Student: The target is the bacterial nucleoid-associated protein DP1429.

Target sequence: MDISKLMQQAKDMQGKMAAIQEDLAKKIITGSAGGGMVEVQVNGQGEILAIKIEDALINTDEKEMLQDLVTAATNDGLRRAKDLSKQEMGQLTGGMNLPDLTNFLS

Starting minibinder: SPLSPDEQARQALEFARALKQALRNGLRRVQAAGAATPELVEEFRSFIRSEERVIAILKDFLGE

Folding the sequences together gives this model.
């Protein structure tokens, strides 16, 4: 059986996954809460890159509101990043074929 | 019509699991035949680790 074909399939899958991860790292998504009073930038890999908070929230009287809005904006950003990652995973199946592996699965 | 994101991820997961098992079986055959250099063994292991990462990512997306 053709070991080189098996290794090529593995190399192709590895390359596609690396390309998807690289593309996701470059994509910037903004989560927001409170009508934009808190915005959180997240990349497609779910890394938080920046948080922007309106000045009106920066005082002790607004502590609970600030905490709630940061939480909500962060979760909104992470949810959007997860949705993007799901969409990009469709690229993994391009050109891949289970029957090509059958000689190594019996 | 195209597959949904979840259906695409499930197909990819099934393929990644099959490829991982095929790599394990391929390595066993090469070792049994006495043809496994250290470099070839590491190449198989590297690809098996790569499939393990793909499987973990896809399982997380599918809630498994």
């Amino acid at each position: 059986m053709d070991i080189s074909k098996l290794m090529q399939q593995a190399k192709d899958m590895q390359g596609k996954m690396a390309a998807i991860q690289e593309d996701l790292a470059k994509k910037i998504i903004t989560g927001s809460a409170g009508g934009g009073m808190v915005e959180v930038q997240v990349n497609g890999q779910g890394e938080i890159l920046a948080i922007k908070i309106e000045d009106a929230l920066i005082n002790t009287d607004e502590k609970e509101m600030l905490q709630d809005l940061v939480t909500a904006a962060t979760n909104d950003g992470l949810r959007r990043a997860k949705d993007l990652s799901k969409q990009e995973m469709g690229q993994l199946t391009g050109g891949m074929n289970l029957p090509d592996l059958t000689n190594f699965l019996s | 019509s195209p597959l949904s994101p979840d259906e695409q991820a499930r197909q990819a997961l099934e393929f990644a699991r099959a490829l991982k098992q095929a790599l394990r079986n391929g390595l066993r055959r090469v070792q049994a035949a006495g043809a496994a250099t250290p470099e070839l063994v590491e190449e198989f292991r590297s690809f098996i680790r790569s499939e393990e990462r793909v499987i973990a990512i896809l399982k997380d997306f599918l809630g498994e």

Tutor: The structures and effects we discuss come from a prediction model, so real binding may differ.

Student: What does Leu19Gln + Leu58Arg do to the binder?

Tutor: It is predicted to weaken binding greatly. In the parent, Leu19 on the first helix nestles among target Gln9, Ala10, Met13 and Leu101, while Leu58 on the second meets target Met89. The mutant has no reliable placement, plausibly because these largely greasy sites suit polar side chains poorly.

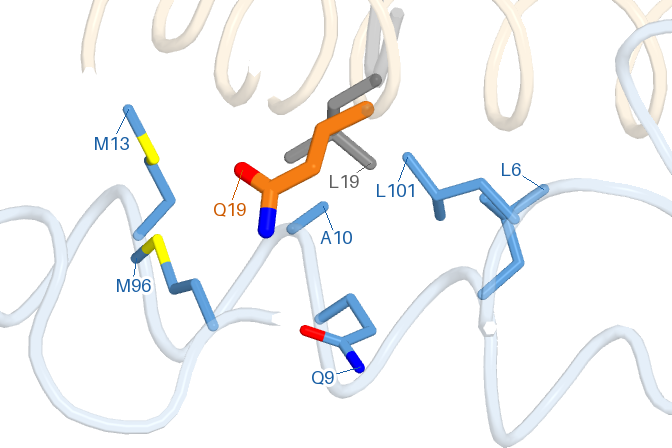
Leu19Gln is overlaid on the parent's pose near target Gln9, Ala10, Met13 and Leu101, with the old side chain gray, the new one orange and target residues blue. Only one of the repeated predictions is pictured each time, with dashes for its possible hydrogen bonds; the discussion ignores those that don't recur across predictions.

Student: What about Ala12His + Gln21His?

Tutor: That is expected to hurt. Position 12 trades target Leu92 for Met13, Thr93 and Met96, while position 21 stays against target Leu105. Binder Phe61 also loses target Met89, so the larger ring at 12 may shift the fit.

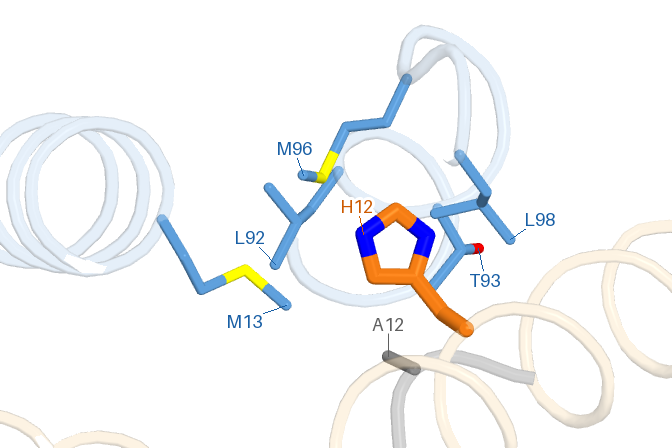
Ala12His is shown with target Met13, Leu92, Thr93 and Met96.

Student: And Ala22Ile + Ile57Met?

Tutor: The pair is predicted to impair binding severely. Ile22 reaches beyond target Leu101 to Leu6, Phe104 and Leu105, and Met57 settles against target Met17 and Met89. However, binder Pro5, Ala12 and Gln21 lose their partners. Extra bulk may dislodge the first helix.

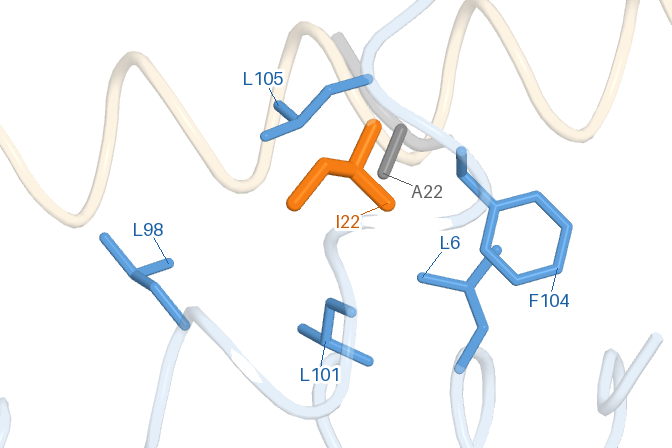
Ala22Ile is shown with target Leu6, Leu101, Phe104 and Leu105.

Student: How does Ser50Pro + Ile57Leu fare?

Tutor: It is predicted to diminish binding. Position 50 keeps target Gln14, and Leu57 rests on target Met89, which isoleucine only grazes. Those contacts don't explain the loss, but proline lacks a backbone hydrogen-bond donor and may distort the second helix.

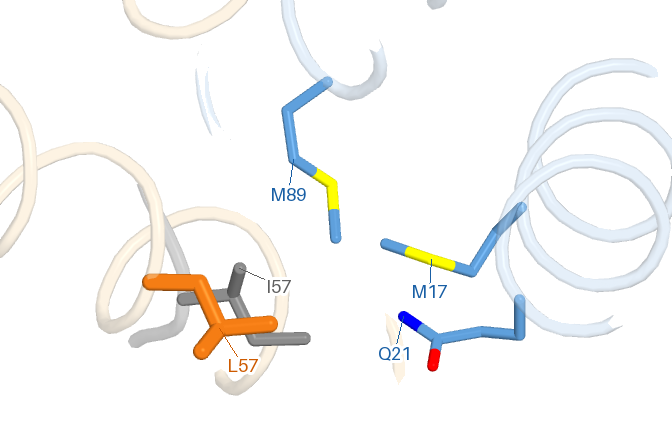
Ile57Leu is shown with target Met17, Gln21 and Met89.

Student: What happens with Leu23Val + Glu43Val?

Tutor: This mutant is expected to hurt badly. Leu23 lies against target Leu6 and Ala10, whereas valine meets Leu6 and Met7. Val43 retains little of glutamate's contact with target Met7. Both replacements are shorter and less comfortable in a helix, which could loosen the fit.

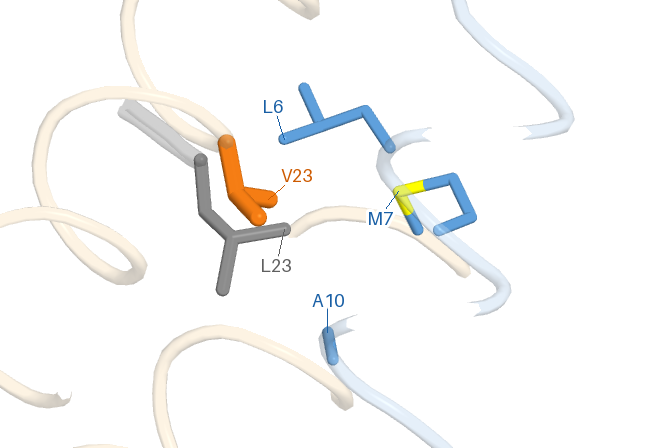
Leu23Val is shown with target Leu6, Met7 and Ala10.

Student: Does Asp6Asn + Glu14Asp matter?

Tutor: Predicted binding is essentially unchanged. Asn6 gives up the salt bridge to target Lys86, and Asp14 loses a faint contact with target Leu98. Neither interaction seems essential, and the parent stays.

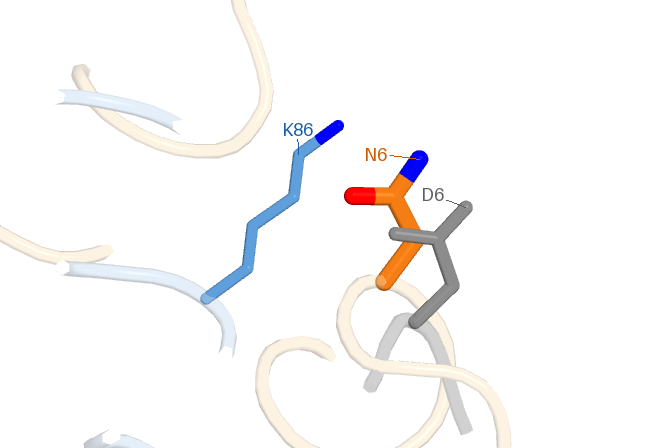
Asp6Asn is shown with target Lys86.

Student: What of Leu19Ala + Arg29Ala?

Tutor: Binding is predicted to weaken sharply, with no dependable docked arrangement. Alanine cannot fill Leu19's space between target Met13 and Leu101. Nor can it replace Arg29, which hydrogen-bonds to the backbone of target Asn103 and leans on Phe104. Either loss could be responsible.

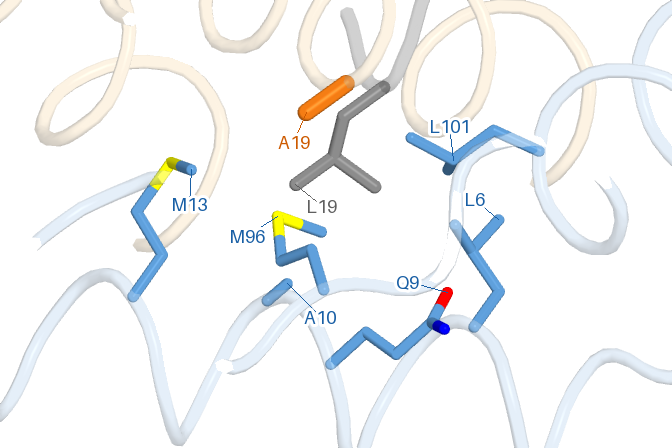
Leu19Ala is shown with target Gln9, Ala10, Met13 and Leu101.

Student: And Phe44Leu + Ser50Lys + Leu58Val?

Tutor: Together they are predicted to improve binding, and this mutant becomes the parent. Leu44 keeps target Ile3 and Met7, Lys50 keeps target Gln14, and Val58 only brushes target Met89, which binder Ala9 and Ala12 now reach. Smaller side chains at 44 and 58 may let the helices settle differently, though no single mutation can take the credit.

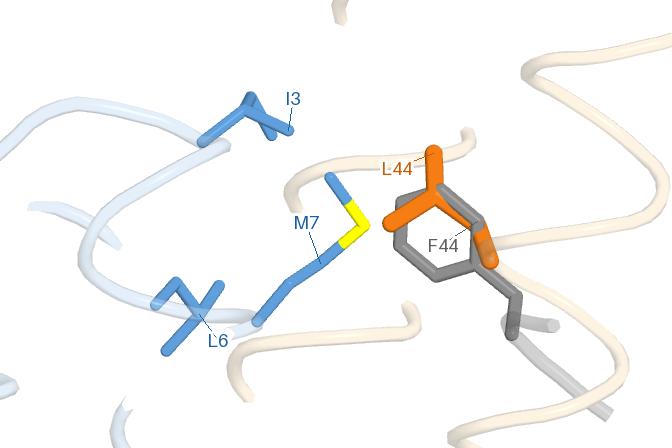
Phe44Leu is shown with target Ile3, Leu6 and Met7.

Student: How about Glu14Gln + Phe15His + Leu62Met?

Tutor: Little change in binding is expected, so these are not kept. Gln14 still touches target Leu98, and position 62 still skims target Lys86. His15 loses target Asn97 but holds Thr93, Met96 and Leu98, suggesting that a more polar ring can serve there.

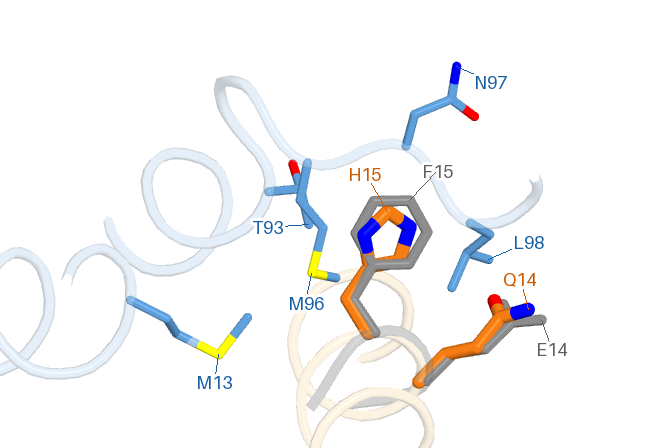
Phe15His and Glu14Gln are shown with target Thr93, Met96, Asn97 and Leu98.

Student: What does Phe47Leu + Phe61His do?

Tutor: It is predicted to boost binding, making this the new parent. Leu47 releases target Ala10 but keeps Met7, Lys11 and a backbone hydrogen bond with Gln14. Binder Leu23 now reaches Ala10, and Glu43 forms a salt bridge with target Lys11. His61 preserves phenylalanine's contacts with target Ser85 and Met89 while adding a hydrogen bond to Ser85. The new polar pairings may both contribute.

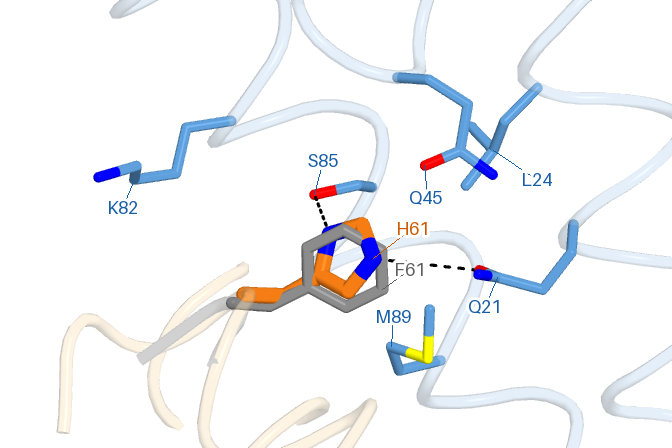
Phe61His is shown with target Lys82, Ser85 and Met89.

Student: What about Pro5Trp + Leu23Val + Leu40Trp?

Tutor: That combination is predicted to diminish binding markedly. Trp5 keeps target Lys86 and swaps Asp83 for Gln87, while Trp40 adds target Ile3 to Met7. Val23 loses target Met7 and Ala10 and scarcely reaches Leu6. Valine again looks like a poor fit, although the bulky tryptophans may share the blame.

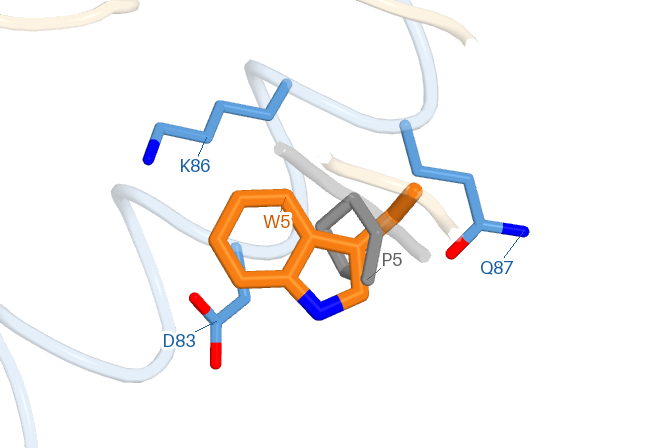
Pro5Trp is shown with target Asp83, Lys86 and Gln87.

Student: And Phe15Arg + Lys50Phe?

Tutor: These are expected to hurt. Arg15 keeps the same partners as histidine does, but brings charge beside target Met96 and Leu98. Phe50 adds target Met17 to Gln14, yet binder Leu47 loses target Lys11 and its hydrogen bond with Gln14. The new ring may disturb that stretch of helix.

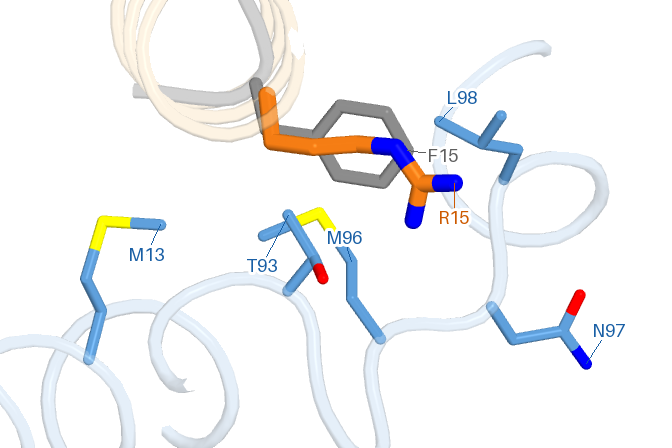
Phe15Arg is shown with target Thr93, Met96, Asn97 and Leu98.

Student: How does Gln8Arg + Leu19Ser turn out?

Tutor: It is predicted to impair binding drastically, leaving the binder's placement uncertain. The parent's Gln8 touches target Gln87, and Leu19 fills the site by target Met13 and Leu101. Glutamine, alanine and serine at 19 all accompany this outcome, which points to a need for hydrophobic bulk, though each comes with another mutation.

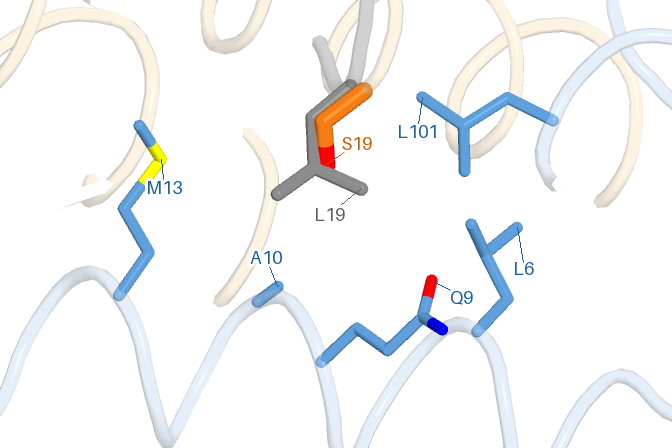
Leu19Ser is overlaid on the parent's pose near target Gln9, Ala10, Met13 and Leu101.

Student: What happens with Leu23Glu + Glu43Arg?

Tutor: Much weaker binding is predicted, and no convincing complex emerges. Glu23 would put a charge against nonpolar target Leu6, Met7 and Ala10. Arg43 would replace the salt bridge to target Lys11 with like charges, so both mutations probably clash with the local chemistry.

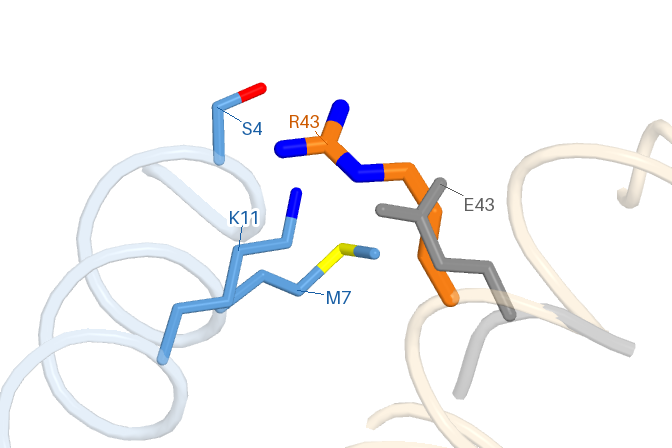
Glu43Arg is overlaid on the parent's pose near target Ser4, Met7 and Lys11.

Student: And Phe15Trp + Arg29Leu + Leu47Ile?

Tutor: This mutant is expected to hurt considerably. Trp15 and Ile47 retain their predecessors' partners. Leu29, however, cannot hydrogen-bond to the backbone of target Asn103 and hardly reaches Phe104. That makes losing arginine the likeliest cause.

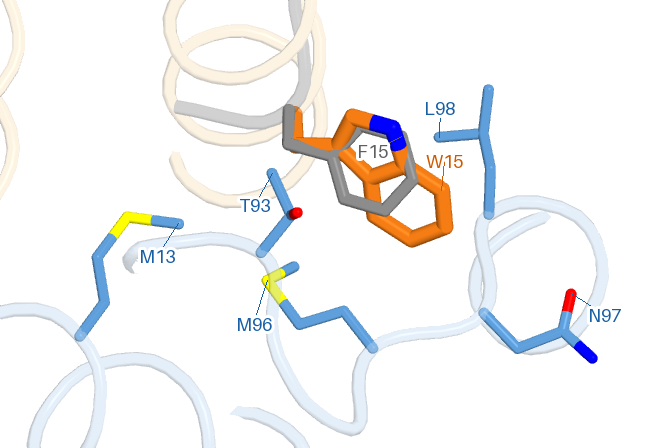
Phe15Trp is shown with target Thr93, Met96, Asn97 and Leu98.

Student: What of Leu23Phe + Leu44Met + Lys50Ala?

Tutor: They are predicted to weaken binding substantially. Phe23 still meets target Leu6, Met7 and Ala10, and Ala50 still touches target Gln14, but Met44 keeps only target Ile3, losing Met7. Binder Arg29 lets go of target Asn103 and Phe104, and Leu47 loses its hydrogen bond. Perhaps the larger ring at 23 pushes the surfaces apart.

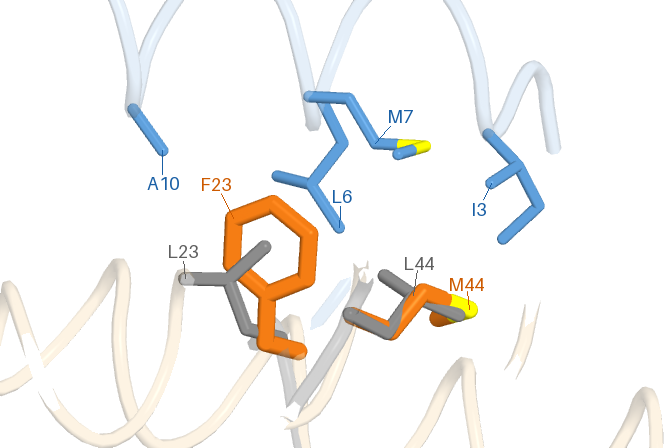
Leu23Phe and Leu44Met are shown with target Ile3, Leu6, Met7 and Ala10.

Student: How about Ala16Gly + Ala18Ile?

Tutor: Binding is expected to stay about the same, and the parent stands. Gly16 gives up most of its contact with target Met13, while Ile18 adds target Leu98 to Leu105. The effects may be small, or they may cancel.

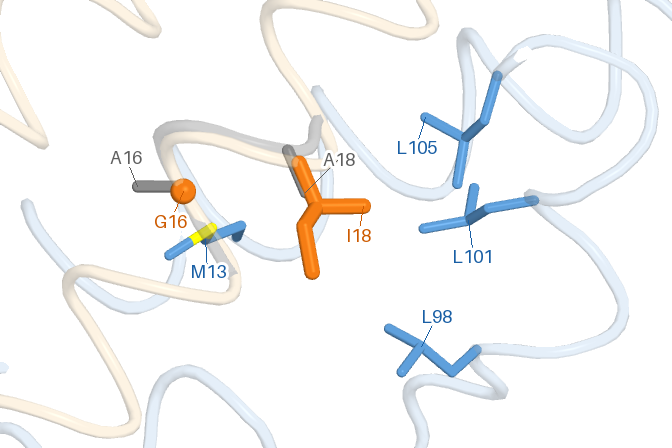
Ala18Ile and Ala16Gly are shown with target Met13, Leu98 and Leu105.

Student: Which design comes out best overall?

Tutor: The one carrying Phe44Leu + Phe47Leu + Ser50Lys + Leu58Val + Phe61His, all on the second helix. It is predicted to bind far better than the starting design, with a confidently modelled interface.

Final sequence: SPLSPDEQARQALEFARALKQALRNGLRRVQAAGAATPELVEELRSLIRKEERVIAIVKDHLGE

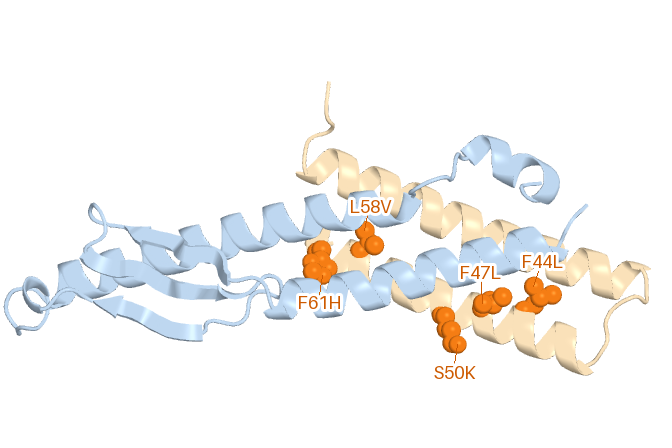
The final complex shows the target in pale blue and the binder in pale orange, with side chains that differ from the start as orange spheres.

Student: So what does this target want from a binder?

Tutor: The predictions favor a closely fitted hydrophobic center with polar partners around it, though grouped mutations make each position's role an inference.

On the binder's first helix, they favor leucine at 19, against target Ala10, Met13 and Leu101, and at 23, against target Leu6, Met7 and Ala10. Arg29 supplies a hydrogen bond to the backbone of target Asn103 and covers Phe104. Position 15 appears to accept phenylalanine or histidine beside target Met96 and Leu98, while 12 and 22 seem best left small.

On the second helix, they favor leucines at 44 and 47 around target Met7, together with lysine at 50 beside target Gln14 and a compact valine at 58. Glu43 complements target Lys11, and His61 offers a ring that can hydrogen-bond to target Ser85.

They argue against small or polar residues at 19, a shorter, bulkier or charged residue at 23, removing Arg29, reversing the charge at 43, and proline within the second helix. Added bulk deserves caution too, since a side chain can gain neighbors while the overall predicted fit gets worse.